# Designing a minibinder against an AbiEii/AbiGii family protein

How can a small protein hold both an extended strand and a surface where greasy and charged groups lie side by side? The strand calls for backbone hydrogen bonds, while the mixed surface calls for nonpolar packing that accommodates nearby charges. This is the problem posed by our target, a *Curtobacterium* nucleotidyl transferase of the AbiEii/AbiGii toxin family.

Target sequence: MPAPEYVMVAIEQQIADKVAAMMERSHGGDGRSSRAKDLVDLALIAQNLPCDAGLLRDALEVQITTRGLDPFVQVDASDSIQRTFATVAKKAPDLRITWQDAVALTNRMVGPVLTGAIAAGRWDPQWGAWR

Starting binder: MDEIVTVTITDEEYKFRLKKITKKLDKDGEPIYKLDGYLIKEDKNGNERDVKLKFPLKAKKIE

Backbone model:
């Protein structure tokens, strides 16, 4: 019997949820830990998984609208996240980048979709580029 | 559990080393699975690596 097969449900929606969560979050004491985890997750996605530009645009638009976010063209993080990011990243040893590199990588993936520079295409995680 | 399964992500097939699976229902009452484990990737030398994603994969089963 062949091994069971699965189809992942819309990675683009998970990307958009994490991006929106990073941009919305309250800045109470636990906010840095949640942002750091979302950033680690986004960087791991960008390093390892493909996604579709059109679906990502649609998912981002839904999240921005439903959460009432001001428009943005990139994900932002401050250096205050650095220590928490390093702690979370210890449990993701394959990540191997700094928090600034993680922000830059995430924005290489989502920025062109947010600005409309890419309307169609496929993220290639091996090359860190849209195709 | 330590079963290797195939997961299609954005029209590409990936091997996933499954450590835990949780069955849930989506909003329409259809089964949806949370797959916890490791993505199996090949490095540039052809060696397999297990990459830990920090979140479960949400997936539907192909039957």
């Amino acid at each position: 019997m062949p091994a069971p097969e699965y189809v992942m449900v819309a990675i683009e929606q998970q990307i958009a949820d994490k991006v929106a969560a990073m941009m919305e979050r309250s800045h109470g004491g636990d906010g840095r830990s949640s942002r750091a985890k979302d950033l680690v997750d986004l960087a791991l996605i960008a390093q390892n998984l493909p996604c579709d530009a059109g679906l990502l645009r649609d998912a981002l638009e839904v999240q921005i609208t439903t959460r009432g976010l001001d428009p943005f063209v990139q994900v932002d993080a401050s250096d205050s996240i650095q220590r928490t990011f390093a702690t979370v990243a210890k449990k993701a040893p394959d990540l191997r980048i700094t928090w600034q590199d993680a922000v830059a990588l995430t924005n290489r993936m989502v920025g062109p979709v947010l600005t409309g520079a890419i309307a169609a295409g496929r993220w290639d995680p091996q090359w860190g580029a849209w195709r | 559990m330590d079963e290797i399964v195939t997961v299609t992500i954005t029209d590409e097939e990936y091997k996933f080393r499954l450590k835990k699976i949780t069955k849930k229902l989506d909003k329409d009452g259809e089964p949806i699975y949370k797959l916890d484990g490791y993505l199996i990737k090949e490095d540039k030398n052809g060696n397999e690596r297990d990459v830990k994603l920090k979140f479960p994969l949400k997936a539907k089963k192909i039957e």

The binder has 63 residues. Its first and sixth strands hydrogen-bond to the target's backbone between E5 and V9, and its loop carrying K54 and F55 rests against target helices.

Nothing here is measured in a lab: the structures are computed predictions, and so is every verdict. In each round, a script makes substitutions in the template, the best design so far, and a variant is carried forward only if it outperforms that template.

## 1. E3Q

E3Q performs on a par with the template in silico. The glutamate, in the binder's first strand, has no steady target contact, whereas glutamine packs against target P4. Removing the charge and adding this peripheral contact bring no evident benefit, so E3 stays.

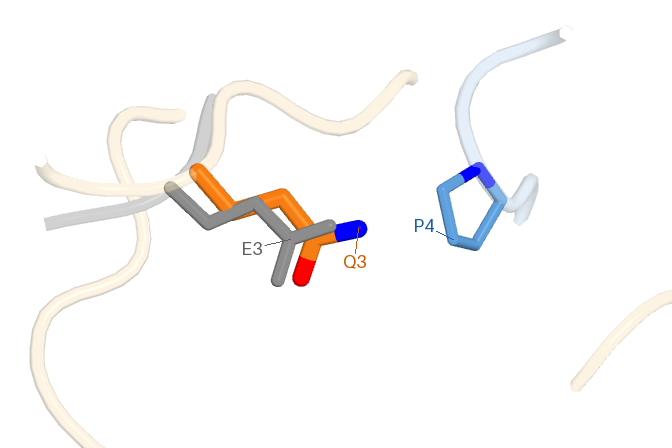
Binder substitution E3Q beside target P4, with the old side chain in gray, the new one in orange and the target in blue. Dashes in these pictures mark polar contacts in a single prediction; the text goes by what most predictions agree on, which may be fewer bonds.

## 2. K58F

K58F also leaves in silico performance about level. In the sixth strand, either residue forms a backbone hydrogen bond with target V9. That bond needs no particular side chain, which may explain why an aromatic ring can stand in for a charged chain. The template is unchanged.

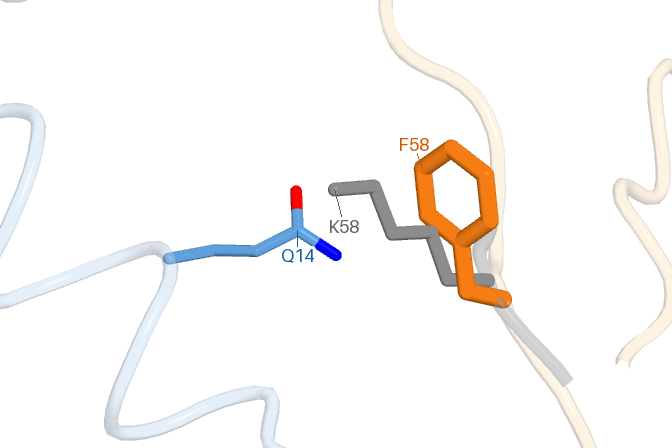
Binder substitution K58F, shown with target Q14.

## 3. E3K/Y14M/L35D/L39K

This variant underperforms by a wide margin in silico and is discarded. The model cannot place it reliably, so its contacts are unknown. In the template, binder Y14 packs on target P50 and binder L35 on target Y6, while binder L39 grazes target N48 and L49. Replacing leucines with charges could disturb the packing or the fold, but no single substitution can be blamed.

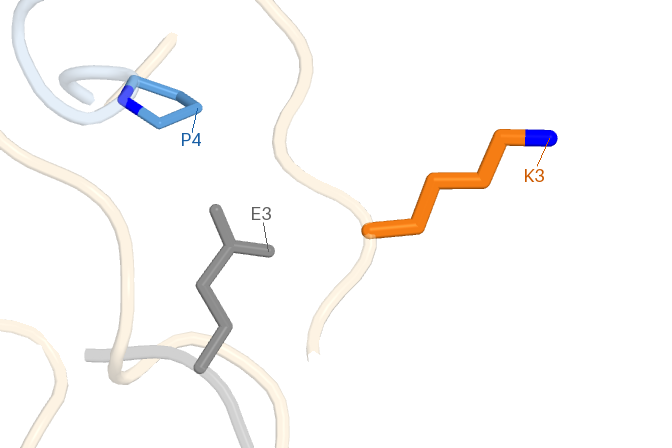
Binder substitution E3K near target P4, with the variant laid onto the template's pose.

## 4. Y33F

Y33F roughly matches the template in silico. Both rings pack against target Y6 from the binder's third strand, suggesting that the tyrosine hydroxyl contributes little. With no gain, Y33 remains.

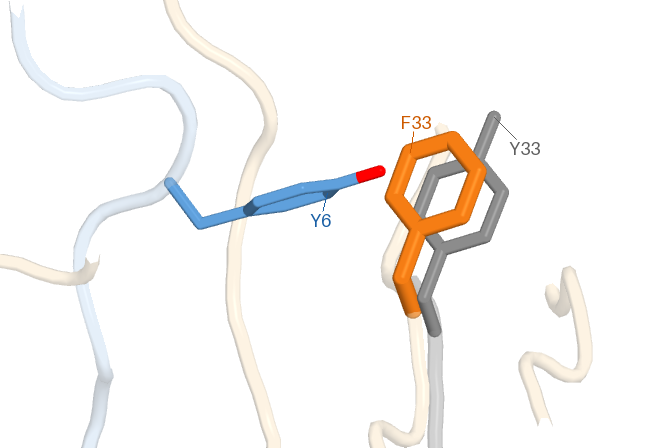
Binder substitution Y33F beside target Y6.

## 5. K54L

K54L strongly outperforms the template in silico and replaces it. The loop lysine packs on target L44, K91 and A92 and hydrogen-bonds to the backbone of K91. Leucine gives up that bond and the L44 contact but keeps the other packing and a backbone hydrogen bond to target K37. Nearby, binder P56 gains a backbone hydrogen bond to target Q14.

A plausible explanation is that leucine removes a positive charge from between the target's K37 and K91, while still packing against the nonpolar stem of K91.

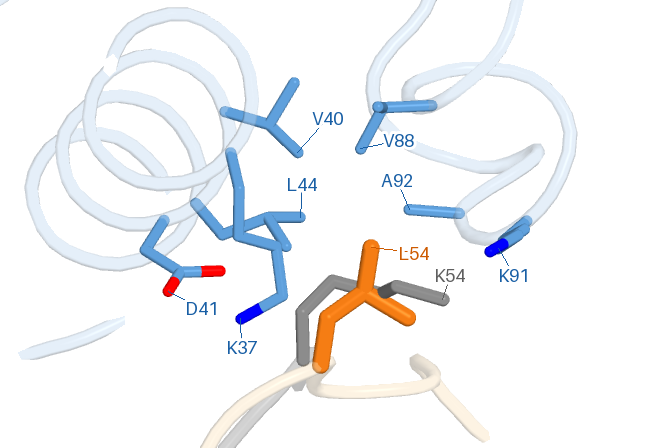
Binder substitution K54L among target K37, L44, K91 and A92.

## 6. E13D/L35I/L57H

Together, these substitutions underperform badly in silico and are dropped. The shorter aspartate at binder position 13 loses contact with target P4. Binder I35 still packs on target Y6, and H57 on target M8, though polar histidine may suit methionine less well than leucine does. Target R122 also loses a hydrogen bond from binder T10 and a salt bridge with binder D11. Any of these changes could contribute.

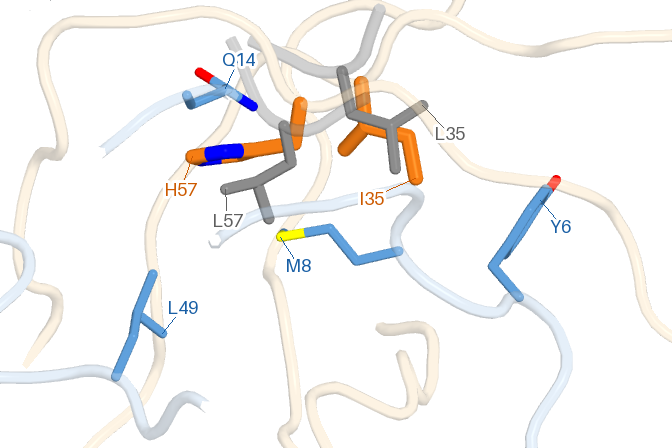
Binder substitutions L57H and L35I, shown with target Y6, M8, Q14 and L49.

## 7. Y33L/K41L/L54F/K61W

The variant falls far short in silico, underperforming the template, which stays. Binder L33 still packs on target Y6, L41 packs on target N48, and F54 retains leucine's contacts. Binder W61, however, loses the lysine's packing on target Y6, and binder T6 and T8 lose their backbone hydrogen bonds to that same residue. Disrupted strand pairing is a likely cause, though we cannot assign it to one substitution.

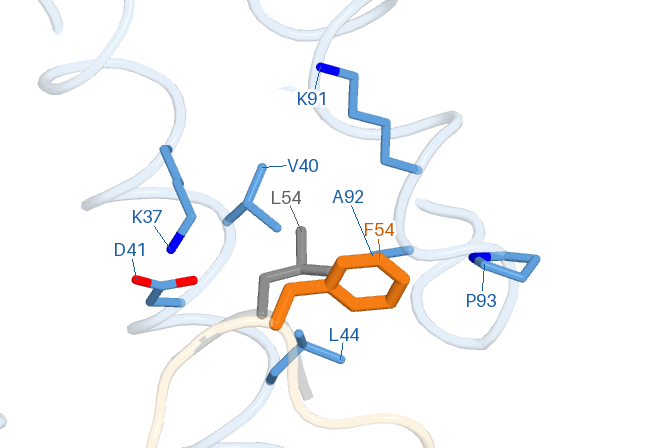
Binder substitution L54F, shown with target K37, L44, K91 and A92.

## 8. V7A/L35M/F55D

V7A/L35M/F55D underperforms in silico and is set aside. Binder A7 keeps contact with target Y6, but M35 only brushes it. In the loop, binder F55 packs on target K18, D41 and I45. Aspartate instead forms a salt bridge with K18 while sitting close to the target's D38 and D41. Repulsion and lost nonpolar packing may outweigh the bridge, although the other substitutions cloud that reading.

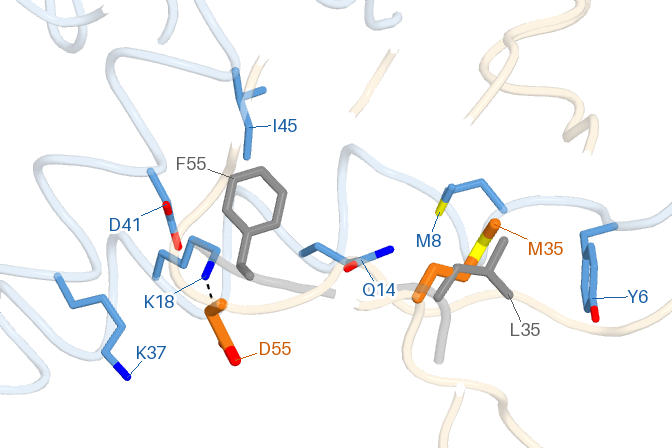
Binder substitutions F55D and L35M, shown with target Y6, M8, K18, D41 and I45.

## 9. T6I/D50E/K58P

This combination outperforms in silico and becomes the template. Binder I6 hydrogen-bonds through its backbone to target P4 and Y6, where threonine paired with E5 and Y6, and it packs on target E5. Binder P58 keeps the backbone bond to target V9 and adds packing on M8. Binder position 50 only grazes target D94 with either acid.

Isoleucine favors strand geometry, and proline may stiffen the approach to the sixth strand. Either could help, but the credit belongs to the set.

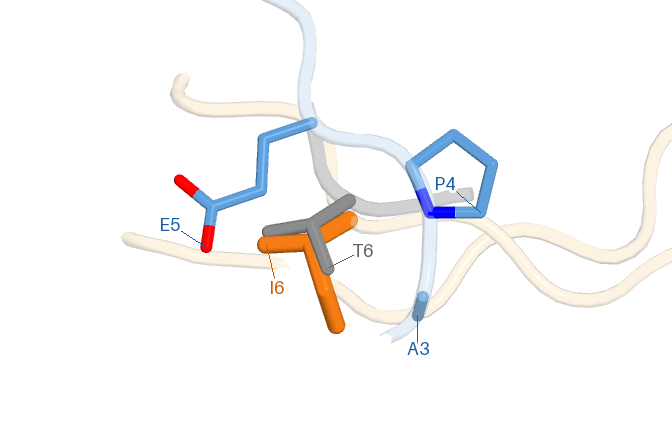
Binder substitution T6I beside target A3, P4 and E5.

## 10. L54K

Restoring lysine with L54K makes the design underperform sharply in silico, so leucine stays. Lysine regains packing on target L44 and its hydrogen bond to the backbone of target K91, but the backbone bond to target K37 disappears. This reversal supports round 5 in a new background: the site appears to prefer leucine's neutral side chain, even though lysine reaches additional partners.

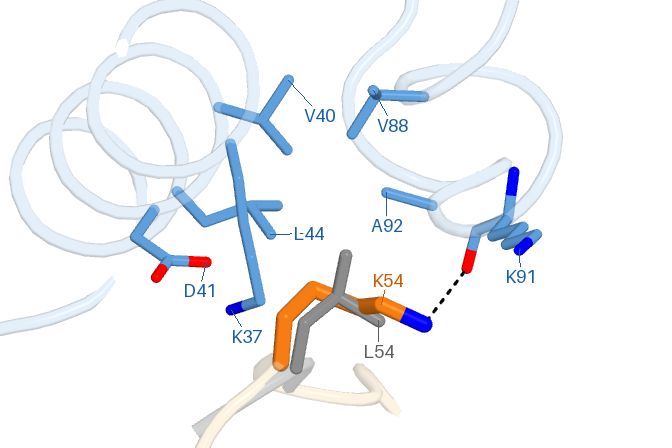
Binder substitution L54K among target K37, L44, K91 and A92.

## 11. I4T/L39F/K41R/F55V

In silico, this set underperforms heavily and is not kept. Binder position 4 remains marginal, F39 preserves packing on target L49, and R41 trades a hydrogen bond to the backbone of target N48 for packing. Binder V55 loses phenylalanine's packing on target D41 and I45, instead touching K37 and bonding to D41 through its backbone. Valine may be too small here. Backbone bonds from binder I6 to target P4 and from binder L54 to target K37 also vanish, so the damage may be spread out.

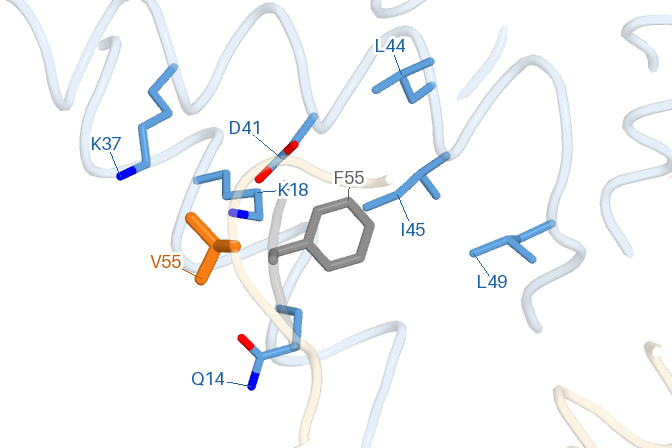
Binder substitution F55V, shown with target K18, K37, D41 and I45.

## 12. T10S/N45D/K60Y/I62V

The variant outperforms the template in silico, and all four substitutions are carried forward. In the first loop, binder S10 gives up threonine's packing on target C51 and its hydrogen bond to the backbone of P50, but adds a side-chain hydrogen bond to target R122. Binder Y60 keeps its backbone pairing with target V7 and now packs on V9. Binder V62 stays paired with target E5 but no longer packs on V7, and position 45 has no steady contact before or after.

The hydroxyl facing arginine and the ring against valine are both plausible contributors, though neither is tested alone.

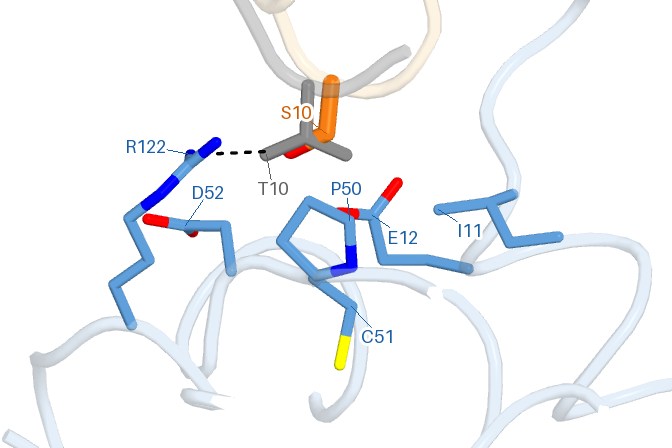
Binder substitution T10S, shown with target P50, C51, D52 and R122.

## 13. Y14F/K19Q/K24E/V51I

These substitutions make no appreciable difference in silico, and the template stands. Binder F14 packs on target L49 and P50 just as tyrosine does, suggesting that the ring is sufficient. Binder I51 adds target D94 to its contact with N48, while positions 19 and 24 make no steady contact with the target.

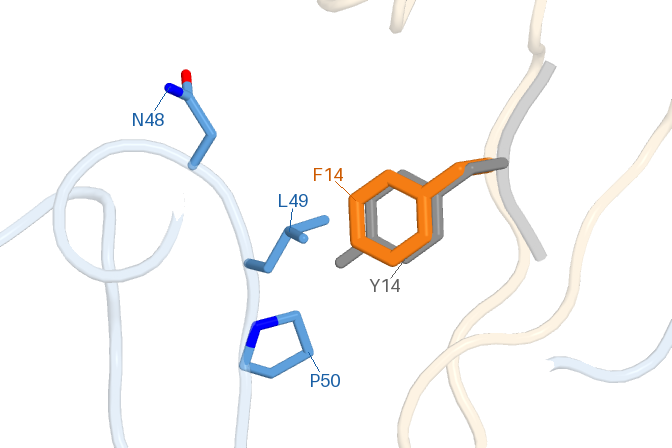
Binder substitution Y14F beside target N48, L49 and P50.

## 14. I6E

On its own, I6E underperforms in silico, so isoleucine is retained. Glutamate keeps the backbone bond to target Y6 but loses the bond to P4 and the packing on E5. It also brings a negative charge close to target E5. Repulsion, together with glutamate's weaker preference for strands, probably loosens this end of the pairing.

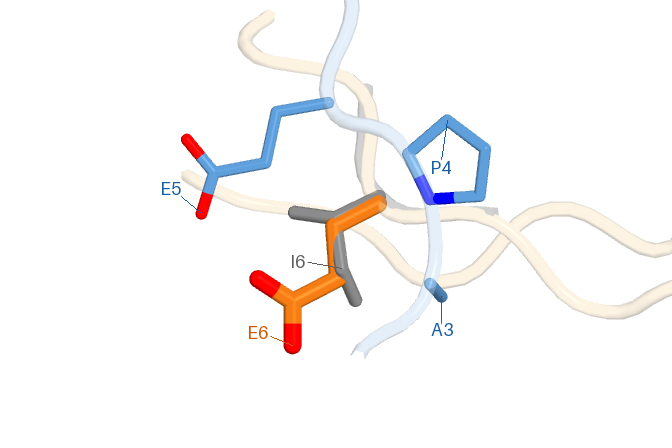
Binder substitution I6E beside target A3, P4 and E5.

## 15. S10G/K52Y/L54P/K61I

The template stays, as this variant underperforms in silico. Binder G10 loses serine's contacts with target P50 and R122. Binder Y52 gains a backbone hydrogen bond to target D94, P54 exchanges packing on target K91 for L44, and I61 still packs on target Y6. Glycine's missing hydroxyl and added flexibility could explain the decline, but so could the reshaped loop at position 54.

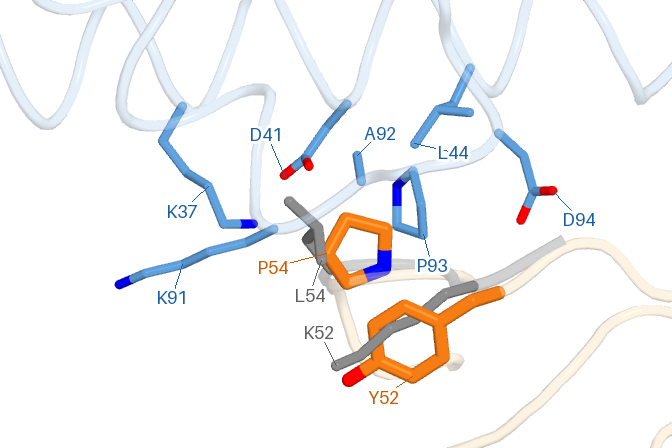
Binder substitutions L54P and K52Y, shown with target K37, L44, K91, A92 and D94.

## 16. I4Y/S10D/A59Y

I4Y/S10D/A59Y underperforms by a large margin in silico and is discarded. Binder position 4 remains peripheral, and Y59 extends alanine's packing on target Y6 to V7 and M8. Binder D10 touches target C51 and bonds to the backbone of D52, but loses serine's side-chain bond to R122 and sits near target E12. Binder L54 also loses its backbone bond to target K37. Charge repulsion or crowding by the new ring at position 59 may be responsible.

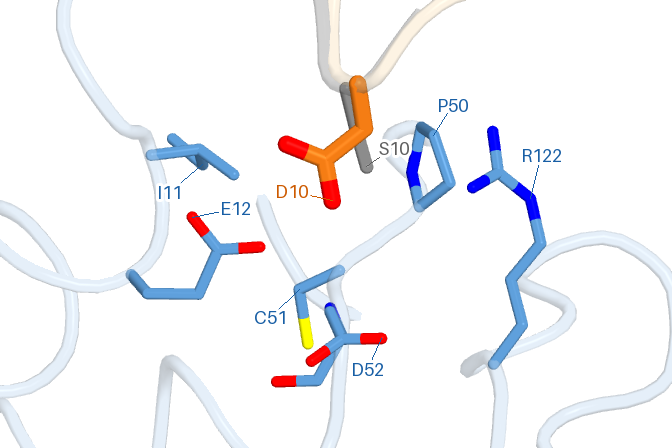
Binder substitution S10D, shown with target E12, C51, D52 and R122.

## 17. S10D/V51A/P58F/Y60F

This variant, too, underperforms severely in silico and is dropped. Binder D10 again lies near target E12, now without any bond to target R122. Binder A51 largely withdraws from target N48, F58 loses proline's packing on target M8 and V9, and F60 preserves tyrosine's contacts. Aspartate at position 10 is common to this round and the previous one, which makes it a suspect without isolating its effect.

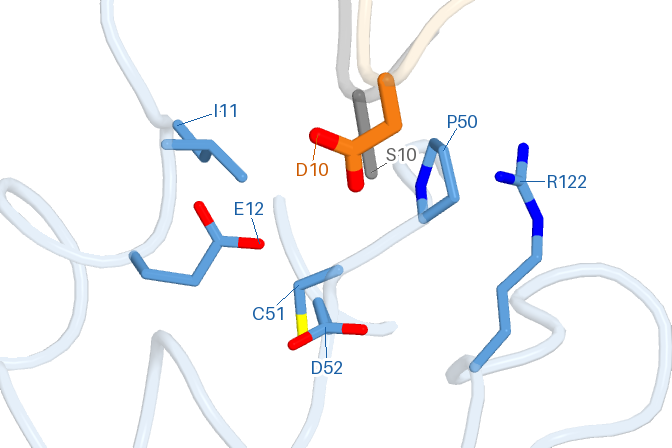
Binder substitution S10D, shown with target E12, P50 and R122.

## 18. E12M

E12M comes out about even with the template in silico and is not adopted. Binder E12, in the second strand, packs on target R122 and forms a salt bridge with it, whereas methionine only skims R122 and P50. The bridge appears dispensable, perhaps because water competes for such charges.

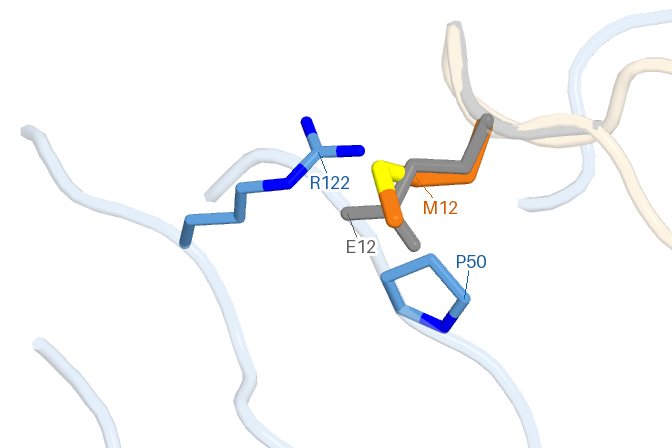
Binder substitution E12M beside target P50 and R122.

## The resulting design and what the target favors

The best design is the template from round 12, carrying T6I/T10S/N45D/D50E/K54L/K58P/K60Y/I62V. It far outperforms the starting binder in silico, and its interface is predicted with confidence.

Final binder: MDEIVIVTISDEEYKFRLKKITKKLDKDGEPIYKLDGYLIKEDKDGNEREVKLLFPLPAYKVE

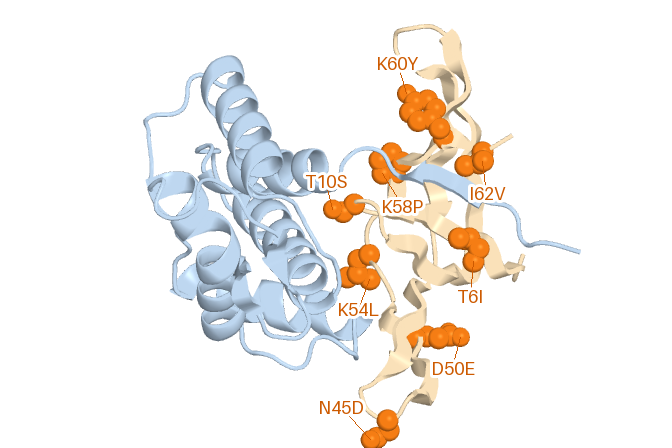
The final complex, with the target in pale blue, the binder in pale orange and side chains that differ from the start as orange spheres.

The predictions favor a binder that pairs with the target's backbone from P4 to V9, through binder positions 6, 8, 58, 60 and 62, and surrounds target Y6 and M8 with nonpolar packing. At binder position 6, they prefer isoleucine to an acid that would face target E5. Tyrosine and phenylalanine serve about equally at position 33, against target Y6, and apparently at position 14, against target L49 and P50.

The clearest preference is for leucine over lysine at binder position 54, beside target K37, K91 and A92. Evidence from combined substitutions is less certain, but it favors phenylalanine at 55 against target I45, proline at 58 and tyrosine at 60 along the target strand, and a small hydroxyl-bearing residue at 10 facing target R122.

For predicted binding, avoid lysine at 54 and glutamate at 6, and be wary of aspartate at 10 or 55, where the target has acids of its own nearby. Above all, preserve the strand pairing and avoid crowding like charges together, since an extra contact or salt bridge need not improve the modelled interface.